Editing a minibinder against an LRAT domain-containing protein

The target was an LRAT domain-containing protein from Euacanthomorphacea.

Target sequence: MDPKKFDAEPGDLIEIDRWMYQHWAIYIGGEEVVNFAPPNGDIALEHPKGQVKREKIWEVVGNDKFKINNLLDDKYQPRERDIIVKDAVRMVGLELPYHLTFCNCEHFVTYIRYGIPESTQCFLRV

Starting binder: QEITRREFILANFLWSIRTLLKMIAEALKNGGFDGDFLERFFREFEETYEYVEEELEKTADEDDDDEQ

Folding the sequences together gives this model.
């Protein structure tokens, strides 16, 4: 339970290994993250929607492996950390269409950290 | 410099459409797709469009100054 070497900084991206797919979140400090996900982790077969939520990181991570992964830092300049956090929190409460195969959780975090509309490589992993 | 809710709503929609188009392109390279796939695609597009339209309408009031 104790994260002995959790040294994320606000604005860092957290990659959570859900075995068959990865989930993504933005660390905002205080052991909290903002992420875009279905309410209960369920994926409805029809009309799934997700919500941008502010959650405790350990509730999102659960028993899964996770790591800090600022995956596009080698290609793009990240935005300033306080701006990343401010914008992530601004999105809390939005309800938008969500589908696992569209990788909406990854797109959310990369859009906020980097400010770009470009795709990640999520499609290549599916 | 800030990303607004409206900008994210639109970015999410465009990303979803781009992803659907990539899935269609991949299906065409693999010999096509059946009618059930097309119906699900258009159904999801229509529903996504309705959600986006509703969310944009909500945030339009946030841009609005006061109302009488």
């Amino acid at each position: 339970m104790d994260p002995k070497k959790f040294d994320a900084e606000p604005g860092d991206l957290i990659e959570i290994d859900r075995w068959m797919y990865q989930h993504w979140a933005i660390y905002i400090g205080g052991e909290e993250v903002v992420n875009f996900a279905p309410p209960n982790g369920d994926i409805a077969l029809e009309h799934p929607k997700g919500q941008v939520k502010r959650e405790k990181i350990w509730e999102v991570v659960g028993n899964d492996k996770f790591k800090i992964n600022n995956l596009l830092d080698d290609k793009y300049q990240p935005r300033e950390r306080d701006i990343i956090v401010k914008d992530a929190v601004r999105m809390v409460g939005l309800e938008l269409p969500y589908h696992l195969t569209f990788c909406n959780c990854e797109h959310f975090v990369t859009y906020i950290r980097y400010g770009i509309p470009e795709s990640t490589q999520c499609f290549l992993r599916v | 410099q800030e990303i607004t809710r409206r900008e994210f709503i639109l970015a999410n929609f465009l990303w979803s459409i781009r992803t659907l188009l990539k899935m269609i392109a991949e299906a065409l390279k693999n010999g096509g797709f059946d009618g059930d796939f097309l119906e699900r695609f258009f159904r999801e597009f229509e529903e996504t469009y309705e959600y986006v339209e509703e969310e944009l309408e909500k945030t339009a009031d946030e841009d609005d100054d006061d109302e009488q």

All structures and changes in binding described here were predicted by computation, and none was measured.

1. Ala11Ser + Glu47Gln. In the binder's first helix, Ala11 rested against target Tyr111; in its second, Glu47 touched and hydrogen-bonded to target His47. The design outperformed the start in silico and became the running best. Ser11 kept its Tyr111 contact and hydrogen-bonded to target His107, while Gln47 only grazed His47. Elsewhere, binder Glu54 gained a salt bridge to target Lys49. The small hydroxyl may have suited the neighbouring histidine, but neither edit was tested alone.

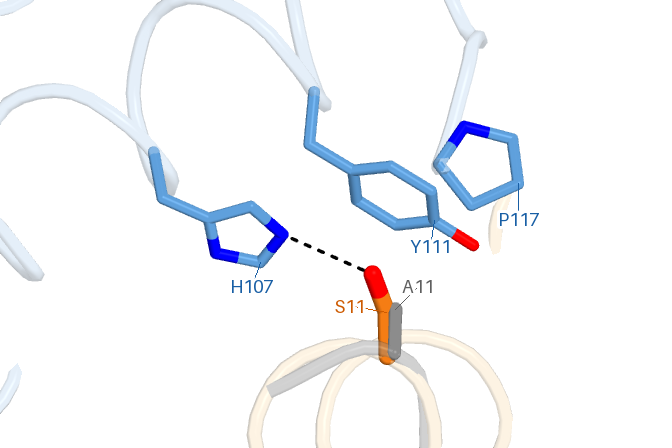
Ala11Ser, with the old side chain gray, the new one orange, and target His107, Tyr111 and Pro117 blue. In every panel, a dashed line is a polar contact in that particular model; the text counts only contacts that most of the models share.

2. Ser16Phe + Glu55Arg. Binder Ser16 touched target Phe102, while Glu55 lay along target Leu94, Glu95 and Leu96 and hydrogen-bonded to the Glu95 backbone. In silico, the pair underperformed the running best and was dropped. Phe16 still met Phe102, but Arg55 hardly reached its neighbours. Losing the backbone bond may have outweighed any relief of repulsion between the glutamates.

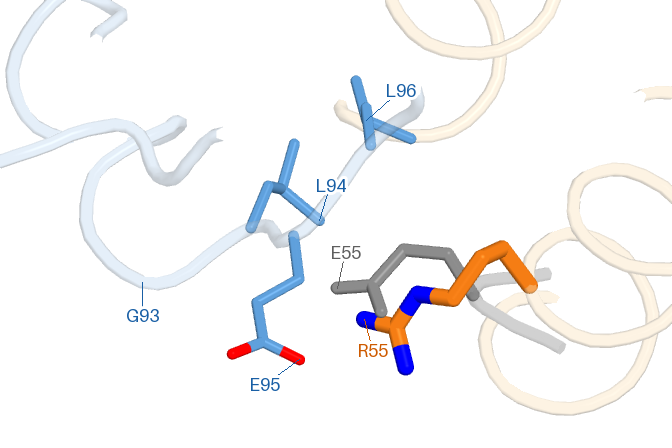
Glu55Arg beside target Gly93, Leu94, Glu95 and Leu96.

3. Lys58Arg. Lys58, in the binder's second helix, formed a salt bridge with target Glu95. This edit outperformed the running best in silico and was carried forward. Arg58 exchanged the bridge for a hydrogen bond to the backbone of target Gly93, suggesting that its longer reach and guanidinium group suited that carbonyl.

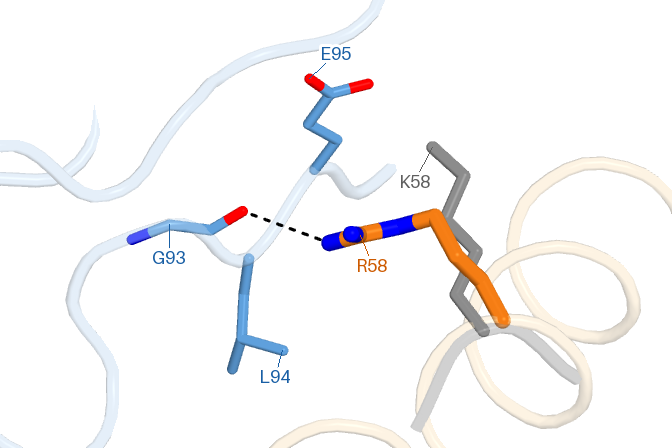
Lys58Arg with target Gly93, Leu94 and Glu95.

4. Glu26Asp + Glu55Val. Binder Glu26 had no lasting target contact, whereas Glu55 held the backbone of target Glu95. The design underperformed by a wide margin in silico. Asp26 merely brushed target Val126, Val55 lost most of the glutamate's contact, and binder Arg58 let go of target Gly93. Valine's short side chain cannot hydrogen-bond, which probably contributed.

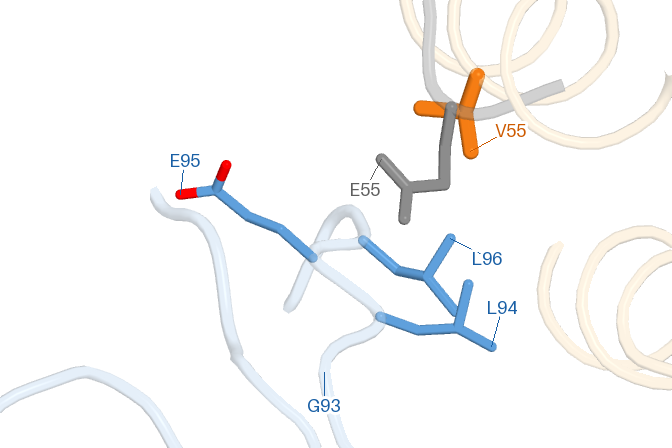
Glu55Val near target Gly93 through Leu96.

5. Glu2Pro + Arg5Pro. Glu2, in the binder's opening loop, made salt bridges to target Lys86 and Arg90. Binder Arg5 hydrogen-bonded to the backbones of target Arg90 and Val92. In silico, this variant greatly underperformed the running best. No reliable bound arrangement emerged. Proline could not have reproduced the arginine's bonds and may also have distorted the start of the binder.

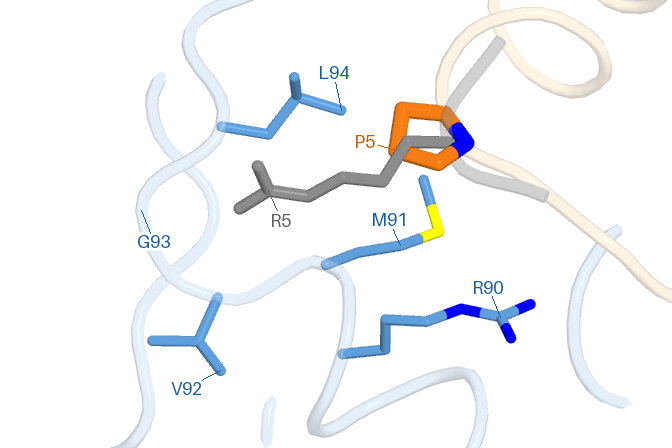
Arg5Pro with target Arg90, Met91, Val92, Gly93 and Leu94.

6. Glu7Met + Glu55Phe. Binder Glu7 only skimmed target Tyr111, while Glu55 sat against target Leu94 through Leu96. The pair underperformed heavily in silico. The binder could not be placed with confidence, leaving no contacts to interpret, though a bulky ring unable to keep Glu55's backbone bond was a plausible cause.

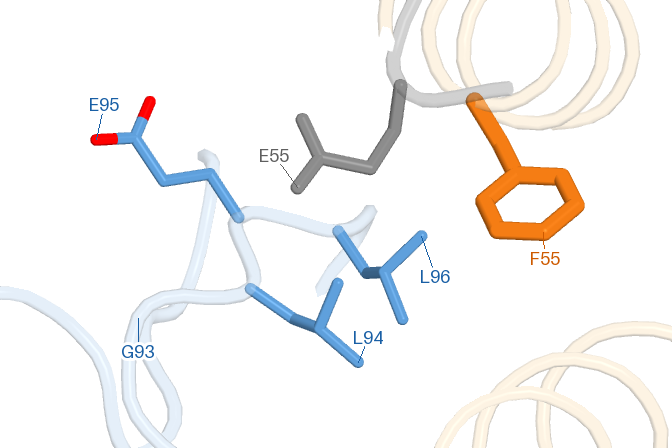
Glu55Phe, laid onto the earlier design's pose, with target Gly93 through Leu96.

7. Lys22Ile + Glu44Arg. Binder Lys22 leaned on target Phe123, and binder Glu44 on target His47. Performance in silico was about level, so the running best stood. Neither new side chain held a persistent contact, which suggested that the old contacts had contributed little.

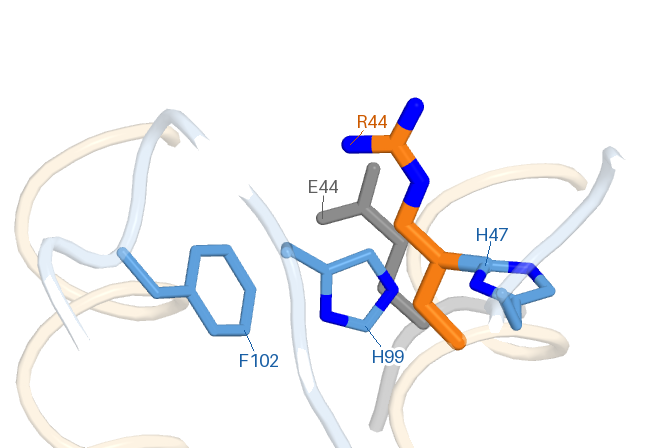
Glu44Arg with target His47, His99 and Phe102.

8. Leu20Trp + Glu55Asp. Binder Leu20 lay against target Phe102, and Glu55 bonded to the backbone of target Glu95. The result substantially underperformed the running best in silico. Trp20 stayed on Phe102, but Asp55 retained only target Leu96. Aspartate kept the charge while shortening the side chain, so reach probably mattered here, although the tryptophan may also have carried a cost.

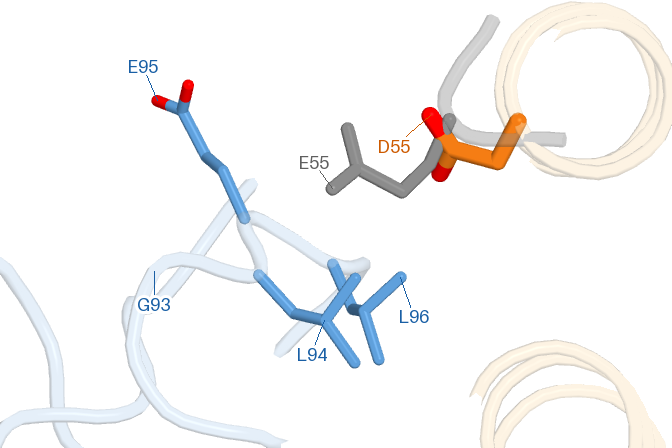
Glu55Asp alongside target Gly93 through Leu96.

9. Glu2Tyr. Binder Glu2 paired its charge with target Lys86 and Arg90. The edit roughly matched the running best in silico and was not kept. Tyr2 rested on Arg90 without the salt bridges. Either those were worth little, or the ring's contact made up for them.

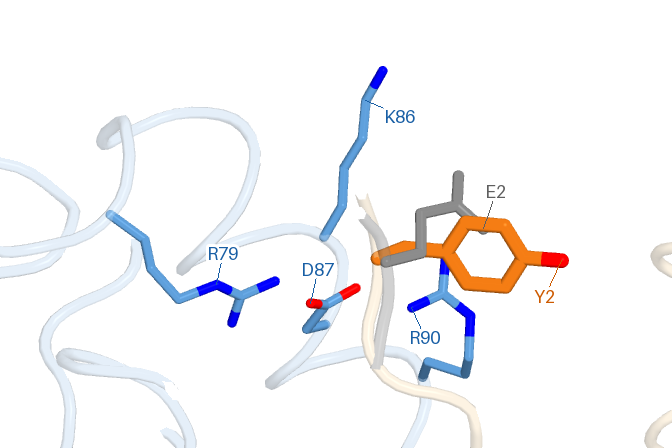
Glu2Tyr with target Arg79, Lys86, Asp87 and Arg90.

10. Ser16Asn + Thr19Gln. Both old residues, a turn apart on the binder's first helix, touched target Phe102. Together the edits outperformed the running best in silico, and both were retained. The new amides remained against Phe102, and Asn16 added a hydrogen bond to target Asn104. That bond was a likely source of the gain, though Gln19's share could not be separated.

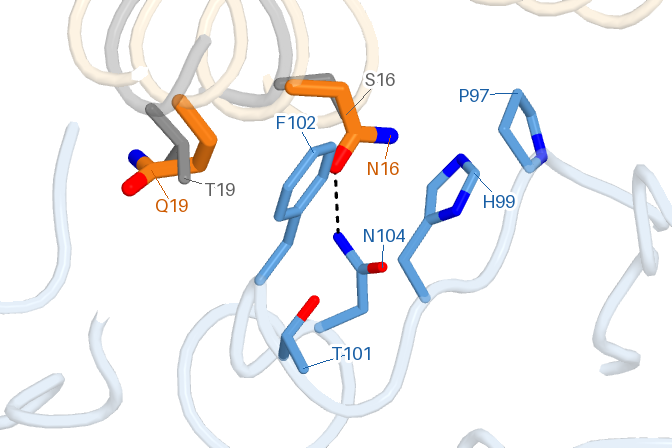
Ser16Asn + Thr19Gln with target Pro97, His99, Thr101, Phe102 and Asn104.

11. Trp15Phe. Binder Trp15 hydrogen-bonded to the backbone of target Phe102 and lay against target His107, Glu118 and Ser119. Little changed in silico, and tryptophan stayed. Phe15 contacted Phe102, His107 and Ser119 without the bond, implying that an aromatic ring did most of what this position needed.

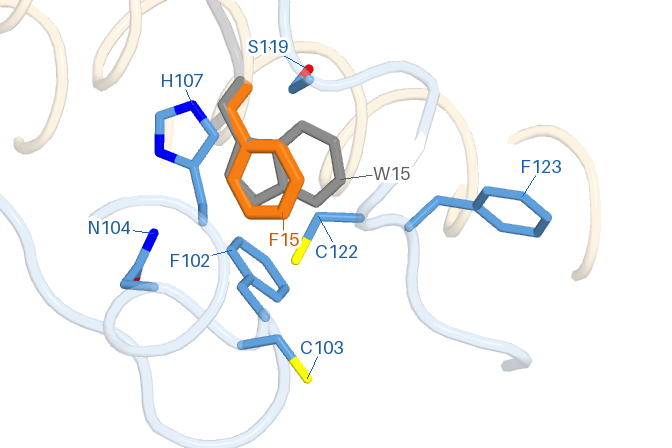
Trp15Phe among target Phe102, Cys103, Asn104, His107, Ser119, Cys122 and Phe123.

12. Asn12Phe. Asn12, in the binder's first helix, touched target Leu96 and hydrogen-bonded to the backbone of target Pro97. The design underperformed in silico. Phe12 spread across target Phe36, Leu96, Pro97 and Asn104, but the bond disappeared and binder Val52 came away from Pro97. Broader packing apparently did not replace a well-placed polar contact.

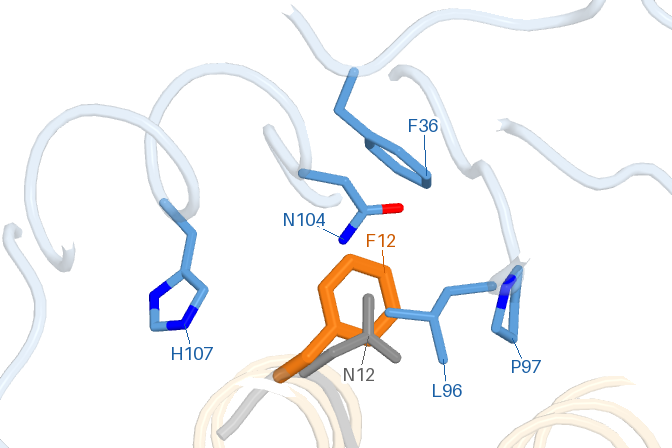
Asn12Phe with target Phe36, Leu96, Pro97, Asn104 and His107.

13. Asn12Phe + Trp15Phe. Binder Asn12 and Trp15 bonded to the target backbone at Pro97 and Phe102, respectively. In silico, the combination underperformed the running best. Both rings contacted the target, but both bonds were gone. Given the two single-edit designs, Asn12Phe was the likely cause.

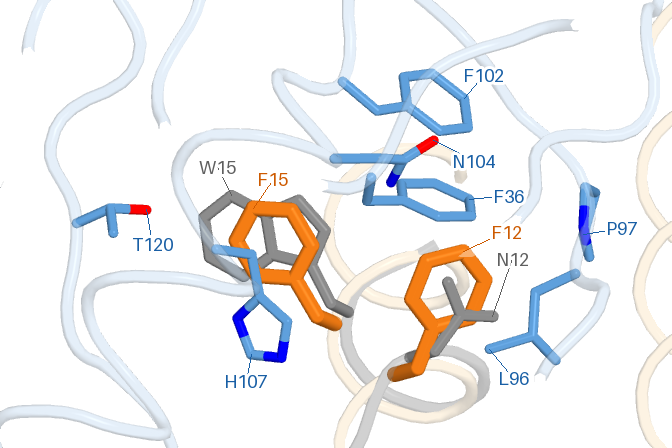
Asn12Phe + Trp15Phe with target Phe36, Leu96, Pro97, Phe102, Asn104, His107 and Thr120.

14. Glu44Asp + Glu55Arg. Binder Glu44 by now only grazed target His99, while Glu55 still held the backbone of target Glu95. This pair underperformed sharply in silico. Asp44 remained marginal, Arg55 lost the backbone bond, and the links from binder Glu54 to target Lys49 and binder Arg58 to target Gly93 vanished. The pattern suggested that Glu55 helped seat this part of the second helix.

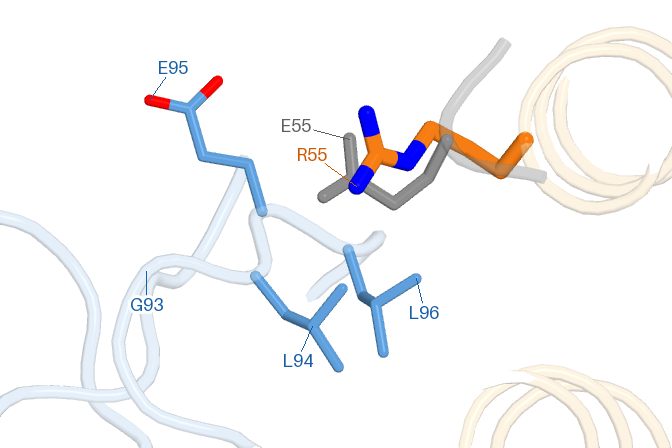
Glu55Arg with target Gly93 through Leu96.

15. Gln1Asn + Val52Glu. The backbone of binder Gln1 hydrogen-bonded to target Arg79, and binder Val52 sat on target Pro97. Against the running best, the design underperformed in silico. Both contacts persisted, so they did not explain the result. Placing a charge against the nonpolar proline ring may have been unfavorable.

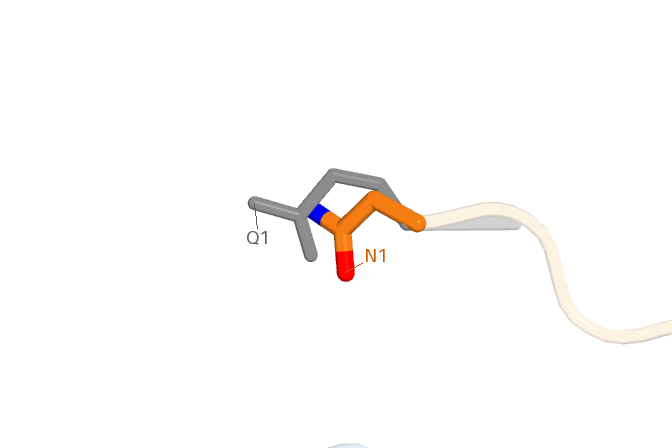
Gln1Asn, with no target residue near enough to be drawn.

16. Glu26Ala + Asp34Thr. Neither Glu26, in the binder's first helix, nor Asp34, in the following loop, consistently touched the target. The design ran about even with the running best in silico and was not adopted. The replacements also stayed clear of the target, which probably explained the indifference.

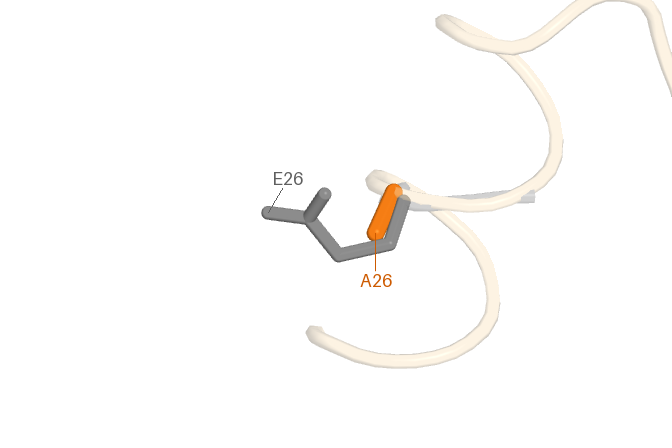
Glu26Ala, with no target residue close enough to appear.

The overall best was design 10, carrying Ala11Ser + Ser16Asn + Thr19Gln + Glu47Gln + Lys58Arg. It far outperformed the start in silico, and its interface was predicted with confidence.

Final binder: QEITRREFILSNFLWNIRQLLKMIAEALKNGGFDGDFLERFFREFEQTYEYVEEELERTADEDDDDEQ

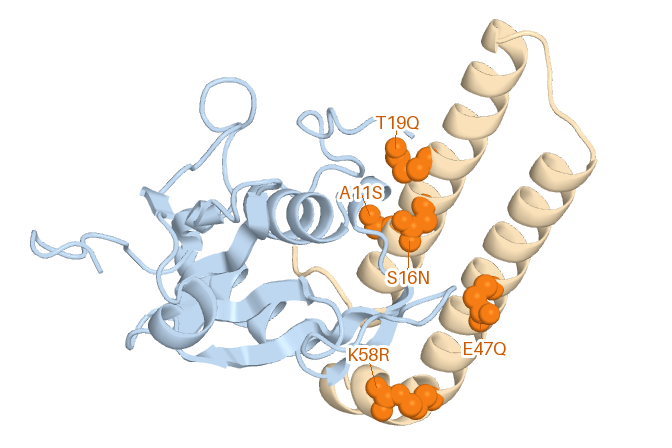
The final complex, with the target pale blue, the binder pale orange and side chains that differ from the start as orange spheres.

The predictions favored a binder that combined nonpolar packing with hydrogen bonds to the target's backbone. Binder Ile3, Phe8 and Ile9, which were never edited, covered the patch formed by target Met91, Leu94, Leu96, Phe108 and Tyr111. Binder Leu20 and Met23 met target Phe102, while Tyr51 and Val52 met target Pro97.

Around that packing, the favored binder residues were Asn12, Glu55, Arg58 and probably Arg5, all reaching target backbone, with an aromatic ring at position 15. Ser11 and Asn16 offered small polar groups to target His107 and Asn104, though each arrived with a second edit. Binder positions 22, 26, 34 and 44 tolerated some change, and position 2 accepted tyrosine.

The predictions argued against phenylalanine at binder position 12 and, less certainly, against prolines near the N-terminus or a charge at 52. Every design that replaced Glu55 underperformed in silico, always alongside another edit, pointing to a preference for glutamate's combination of length and hydrogen bonding.